Designing a minibinder against HybG

The target is HybG, a hydrogenase maturation factor from Gammaproteobacteria.

Target sequence: MCIGIPGQICEIGPGNSALIEVSGAKRDVDLTLVGTHDENGHSRVGQWVLVHVGFAMSVIDEQEARETLEALHNMYEVEPDVGVLLYPEDHR

The site spans the target's N-terminus (M1 to G4), a loop around L33, a strand surface bearing L50, H52, F55 and M57, and a helical stretch including T68 and M75. The binder is a 94-residue minibinder with four helices.

Starting design: DALYYYKYYYQEFKDRADGNEDYAKLVLRQMKSAFKTMKKNAKVVDDPKKKAMMKEAIKILENLGFDNIDEKPKEERYLLFFLLQVLLLIIVYN

A model of the two together, with the target as the first chain:
């Protein structure tokens, strides 16, 4: 619930949307908070983000992404269901 | 409503964090990263409505001492994490 899942941005979509890869699965994410381009004007394609409830809440580097995924695997013993973590079951 | 939703998951978070120090450390790290990102990006976001909402959220959290989150008691930290997440959801989905 309060935890973000690392995902790597594959492409930028319309609006502030993007396609990310999370543990081998591609999902749509909202980039409103982090933006589609970094402070130097470069596209965020290829960069890593922490995803929470369908939006990217922060930008992380590859080392931080690996450490976070390792921690998640240790806590859950299996890879978490990204759909549940990204779009909680509330949820209608 | 969003507040009822977060109250339900806040109880699950507290139970897990109290029983798992590694989980609590990871959440703390991620919430600090999210706040830092919000402060950085509030300066460059193009949407004036989203920019204003981000600036107001930052002000609220700073007034509550989020920058000193490591020094706060456990219960206060959990409430600030909850508040940060509610504010982020409001910004993204409104």

Structures and outcomes alike are computed predictions, not laboratory measurements. Each round alters the working design, the best so far, and its replacements carry forward only if it ranks better.

1. What follows from Y to H at position 5 and L to M at position 89? Result: The ranking is about the same. Position 5 has no steady target contact either way, and binder M89 rests against target V53 and F55 as leucine does, consistent with a conservative hydrophobic exchange.

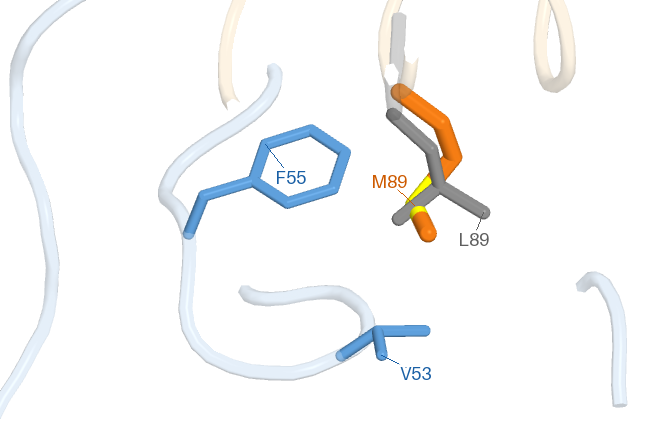
L to M at position 89 beside target V53 and F55, with the old side chain gray, the new one orange and target residues blue. Throughout, dashed lines are the polar contacts of just the one model drawn; a bond that most other predictions lack is treated as absent in the text.

2. How do T to N at position 37 and N to Q at position 41 fare? Result: The design ranks better, and both are kept. On helix 2, binder N37 still touches target S58 and adds hydrogen bonds to the backbone of target L33 and M57. The backbone hydrogen bond from position 41 moves from target L33 to V34. An amide linking loop and strand plausibly helps, though neither replacement is tested alone.

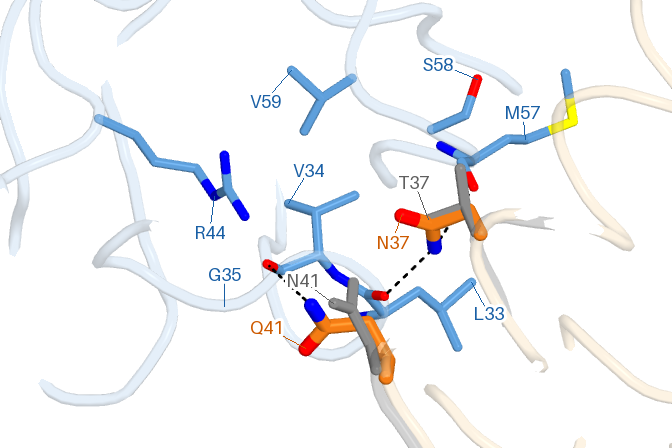
T to N at position 37 and N to Q at position 41, with target L33, V34, M57 and S58.

3. What about F to Y at position 13, Y to F at position 23, L to Q at position 26 and R to K at position 29? Result: Computed binding holds level. The aromatic rings keep their partners, and binder Q26 stays on target I3 while trading L72 for M75. Position 29 exchanges a hydrogen bond to target T68 for contact with E64.

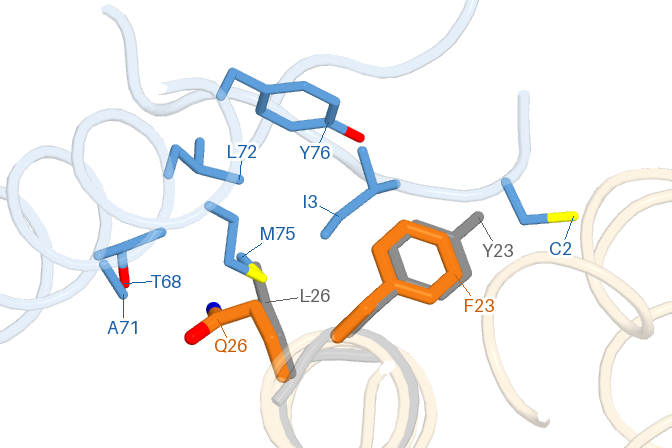
L to Q at position 26 and Y to F at position 23, near target I3, L72 and M75.

4. What comes of Q to R at position 41 and Q to K at position 85? Result: Computed binding goes up, and both join the working design. Binder R41 stays against target L33 and V34, now hydrogen bonding to the T32 backbone. On helix 4, binder K85 bonds to the backbone of target C2 and touches H52. Long hydrogen-bond donors suit exposed backbone carbonyls, which may explain the pair's gain.

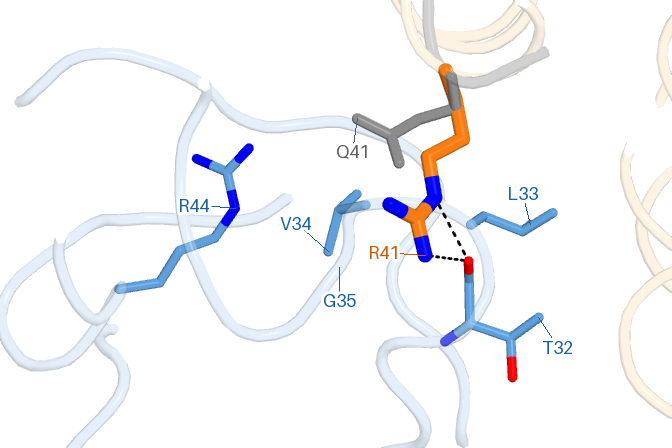
Q to R at position 41, with target T32, L33 and V34.

5. Do G to R at position 19, V to A at position 27 and N to G at position 68 change the ranking? Result: It stays about even. Binder R19 forms a salt bridge with target E79, while the smaller binder A27 nearly loses target I3, so a gain and a loss may cancel. Position 68, in a loop, has no steady target contact.

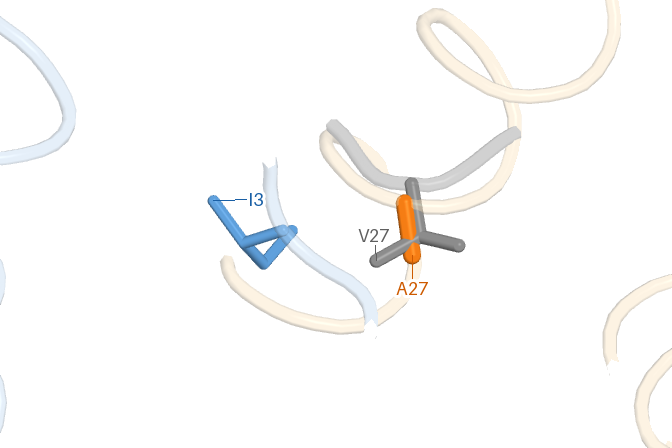
V to A at position 27, beside target I3.

6. What happens with K to A at position 7 and L to Q at position 89? Result: Computed binding is essentially unchanged. Position 7 does not engage the target. Binder Q89 lies against target F55 as leucine does, suggesting that this spot tolerates a polar side chain.

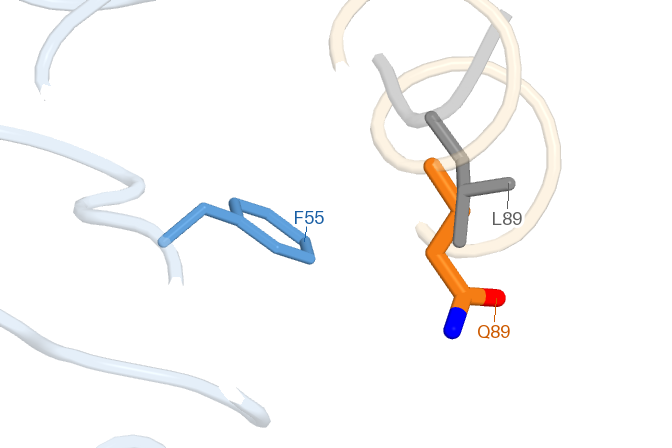
L to Q at position 89, beside target F55.

7. How do D to Y at position 22, L to P at position 26 and L to F at position 89 fare? Result: The design ranks worse. Binder Y22 gains a hydrogen bond to target N74, and position 89 keeps target F55. However, position 26 loses target T68, binder Y23 loses target I3, and binder F13 shifts from target C2 to M1. Proline lacks the backbone NH that a helix uses, so distortion of helix 2 is a likely cause.

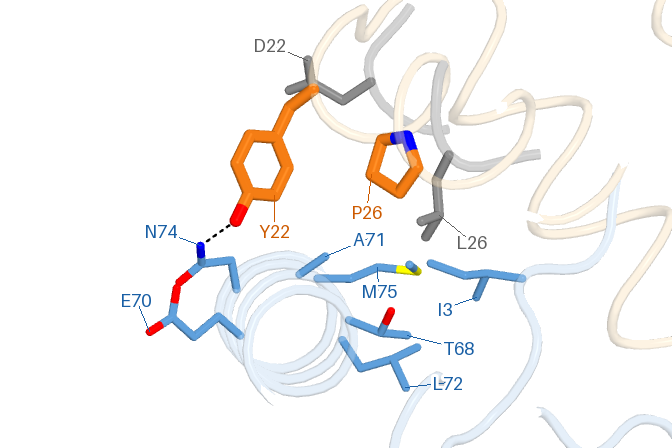
L to P at position 26 and D to Y at position 22, near target I3, T68, N74 and M75.

8. What follows from K to A at position 7, Y to E at position 9, G to R at position 19 and V to A at position 27? Result: The ranking hardly moves. Position 7 remains out of contact, and position 9 only grazes target M1 either way. As in round 5, a salt bridge to target E79 comes with reduced packing against target I3.

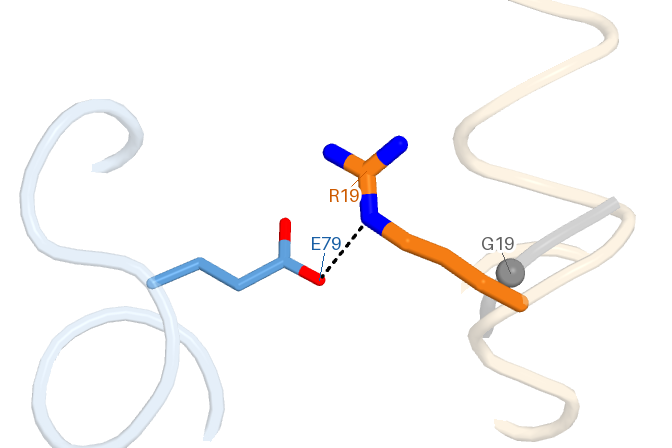
G to R at position 19, beside target E79.

9. What about Y to R at position 6, G to R at position 19 and L to Q at position 89? Result: This combination ranks better and is carried forward. Binder R19 again pairs with target E79, position 89 keeps target F55, and position 6 has no steady contact. The salt bridge may pay off now because binder V27 is retained, although the other replacements could contribute.

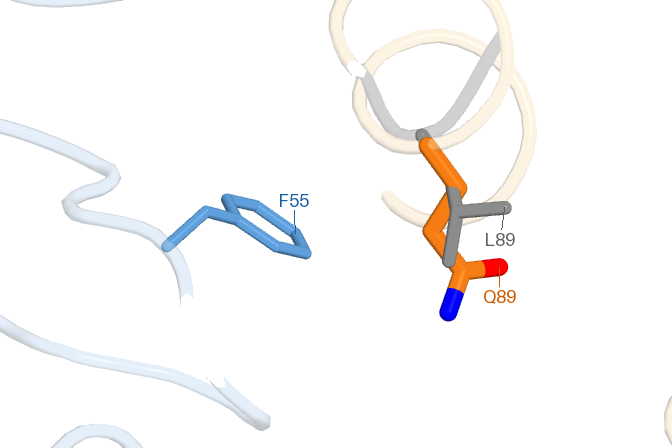
L to Q at position 89, with target F55.

10. What comes of Y to E at position 9, N to G at position 68, F to I at position 81 and Y to H at position 93? Result: Computed binding goes up, and all four are kept. Binder I81 and V27 gain contact with target C2, and binder R16 with target E79. Yet position 9 largely withdraws from target M1 and C2, position 93 leaves target F55, and position 68 stays out of contact. Closer packing around the cysteine may help, but these mixed changes do not settle the cause.

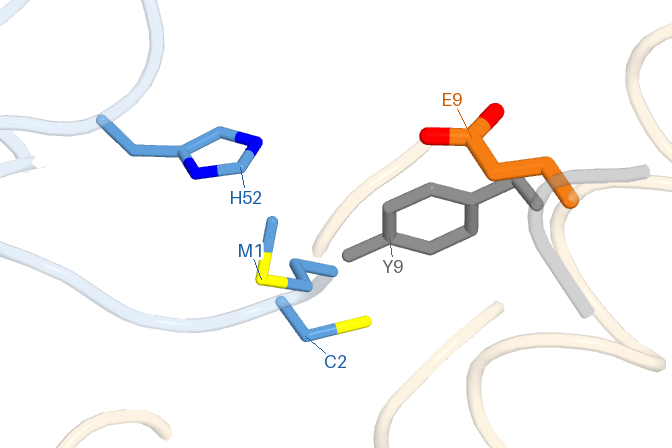
Y to E at position 9, near target M1, C2 and H52.

11. What happens with Y to V at position 23, V to I at position 27 and Q to G at position 30? Result: The design ranks far worse. Binder V23 keeps target M75 but loses I3 and V82, while binder I27 retains valine's partners. Binder G30 gives up the hydrogen bond to the target G4 backbone and most contact with L50. Lost packing, the missing bond and glycine's flexibility within a helix could all contribute.

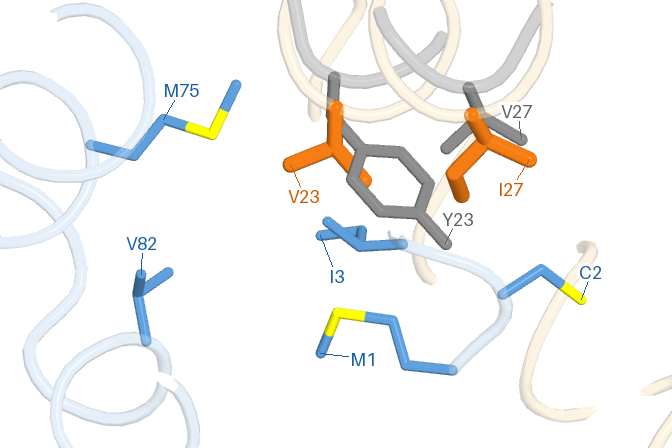
Y to V at position 23 and V to I at position 27, with target C2, I3, M75 and V82.

12. How do Y to L at position 23 and A to I at position 34 fare? Result: Computed binding goes down. Position 23 loses target V82, binder R16 and R19 lose contacts with target E79, and binder L26 leaves target I3. Binder I34 touches target M57 as alanine does. The tyrosine may organize its neighbors, or the branched isoleucine may crowd the interface.

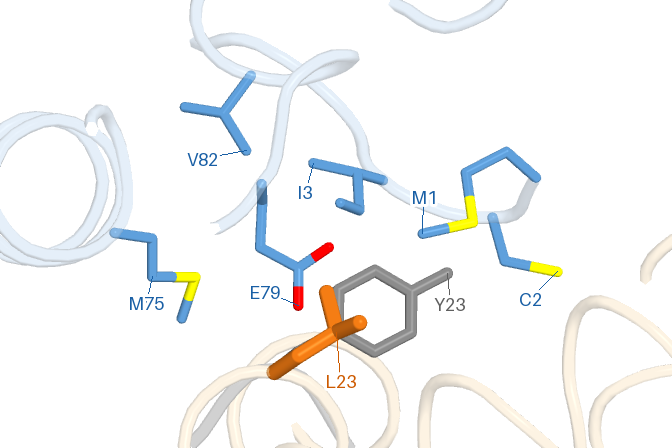
Y to L at position 23, near target I3, M75, E79 and V82.

13. Do L to I at position 26 and V to W at position 27 change the ranking? Result: The pair ranks worse. Position 26 loses target L72, while binder W27 reaches only valine's partners, target C2 and I3. Binder R29 loses its salt bridge to target E64, and binder R16 its packing against target E79. The bulky tryptophan or the altered branching may shift helix 2.

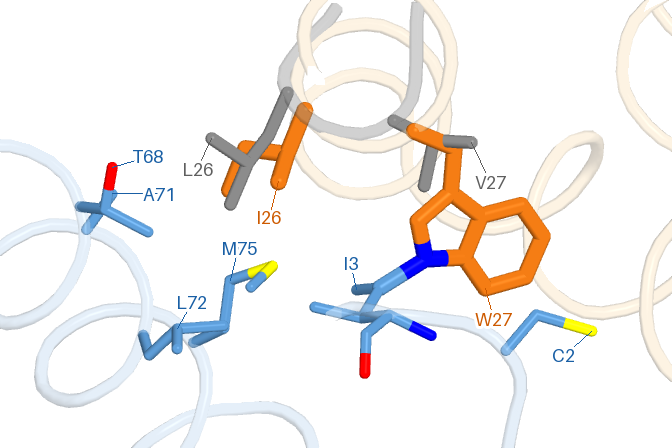
L to I at position 26 and V to W at position 27, with target C2, I3, L72 and M75.

14. What follows from R to Y at position 41 and L to M at position 88? Result: Computed binding stays about level. Binder Y41 loses the hydrogen bond to target T32 but adds contact with G35, and binder M88 keeps leucine's partners. A new salt bridge from binder K40 to target E39 may help offset the lost bond.

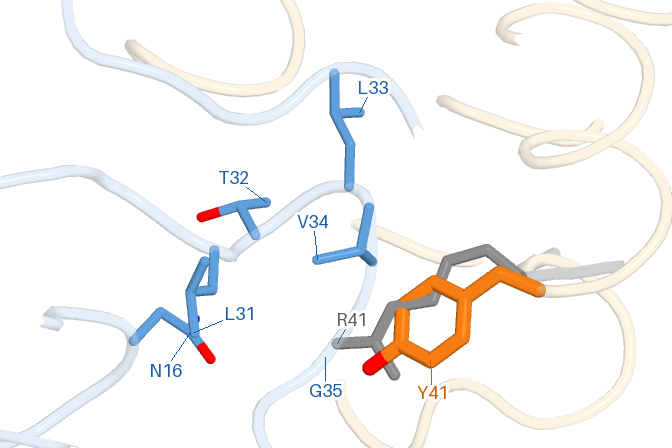
R to Y at position 41, beside target T32, L33, V34 and G35.

15. What about D to I at position 22 and Q to T at position 89? Result: The design ranks about the same. Binder I22 settles against target M75 as binder L26 loses it, and the shorter binder T89 only brushes target F55. Packing seems to be redistributed with no net benefit.

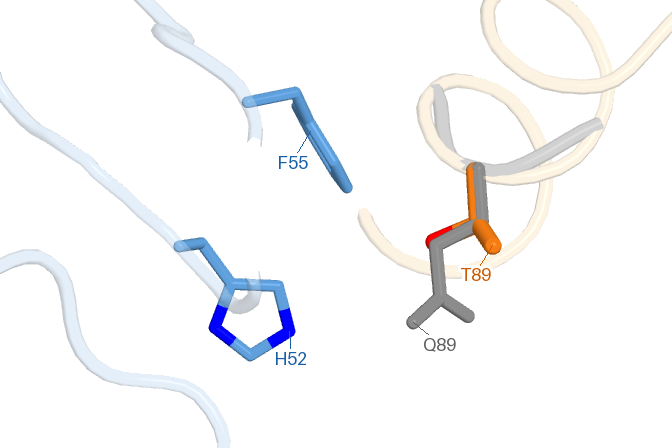
Q to T at position 89, near target H52 and F55.

16. What comes of Y to L at position 23, Q to D at position 30 and I to Y at position 81? Result: Computed binding goes down sharply. Position 23 again loses target V82. Binder D30 keeps the bond to target G4 but trades L50 for M57. Binder Y81 gains a hydrogen bond to the target C2 backbone, while binder V27 loses that cysteine and binder R29 its salt bridge. Placing a charged aspartate against a hydrophobic surface may be costly, though it is not tested alone.

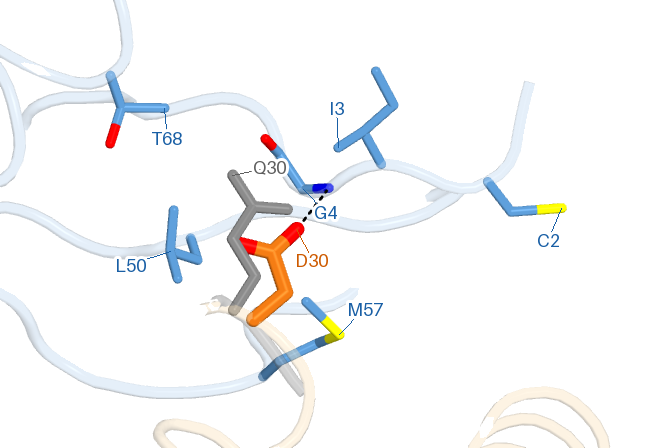
Q to D at position 30, with target G4, L50 and M57.

17. What happens with R to E at position 16, A to Y at position 34, F to G at position 82 and V to R at position 92? Result: The variant ranks far worse. Binder E16 puts a like charge near target E79 in place of salt bridges to E79 and D81, and binder R19 loses its bridge too. Binder Y34 spreads onto target L50 and S58, binder R92 brings charge against target L33, V53 and F55, and position 82 loses a faint contact with target C2. Repulsion, crowding and a loosened helix 4 are all plausible causes.

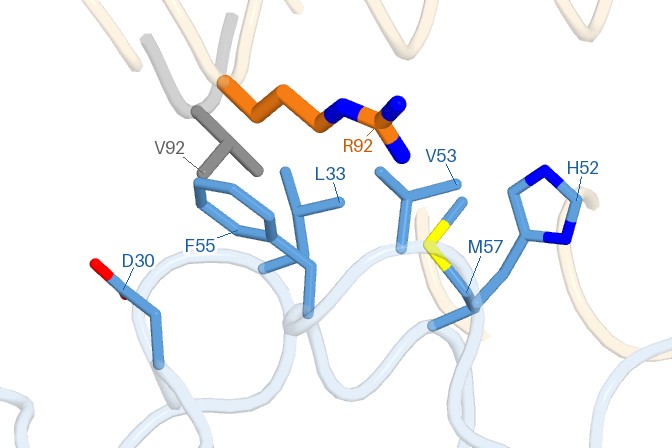
V to R at position 92, near target D30, L33, V53 and F55.

The best design overall comes from round 10 and ranks far better than the start. Its accumulated replacements are R6, E9, R19, N37, R41, G68, I81, K85, Q89 and H93.

Final design: DALYYRKYEYQEFKDRADRNEDYAKLVLRQMKSAFKNMKKRAKVVDDPKKKAMMKEAIKILENLGFDGIDEKPKEERYLLIFLLKVLLQIIVHN

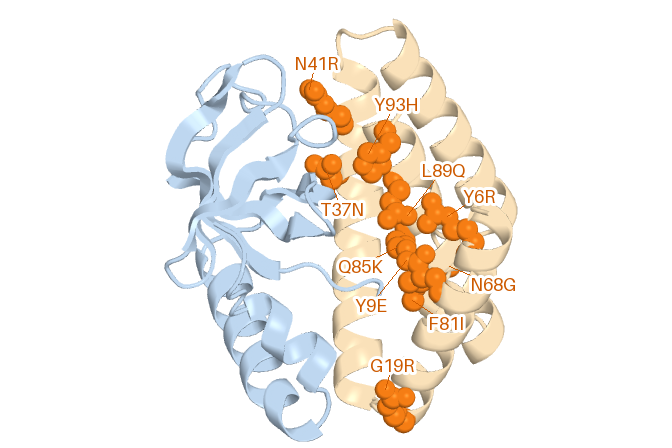
The final complex, with the target pale blue, the binder pale orange and side chains that differ from the start as orange spheres.

The predictions favor a binder that surrounds the target's N-terminal residues with well-fitted hydrophobic side chains: binder F13, V27 and I81 against target C2, and binder Y23 and L26 against target I3 and M75. Binder A34, L88, I91 and V92 cover the patch formed by target L33, F55 and M57.

Among polar contacts, the predictions favor neutral amides at positions 30 and 37 that bond to the target backbone, long side chains such as binder R41 and K85, and arginines at positions 16 and 19 facing the acidic patch of target E79 and D81. Position 41 also appears to accept tyrosine, and position 89 tolerates several side chains.

Because the replacements come in groups, the warnings are inferences. The predictions argue against proline or glycine along the contact face of helix 2, losing the aromatic ring at position 23, bulk at positions 27 and 34, acidic residues at positions 16 and 30, and positive charge at position 92.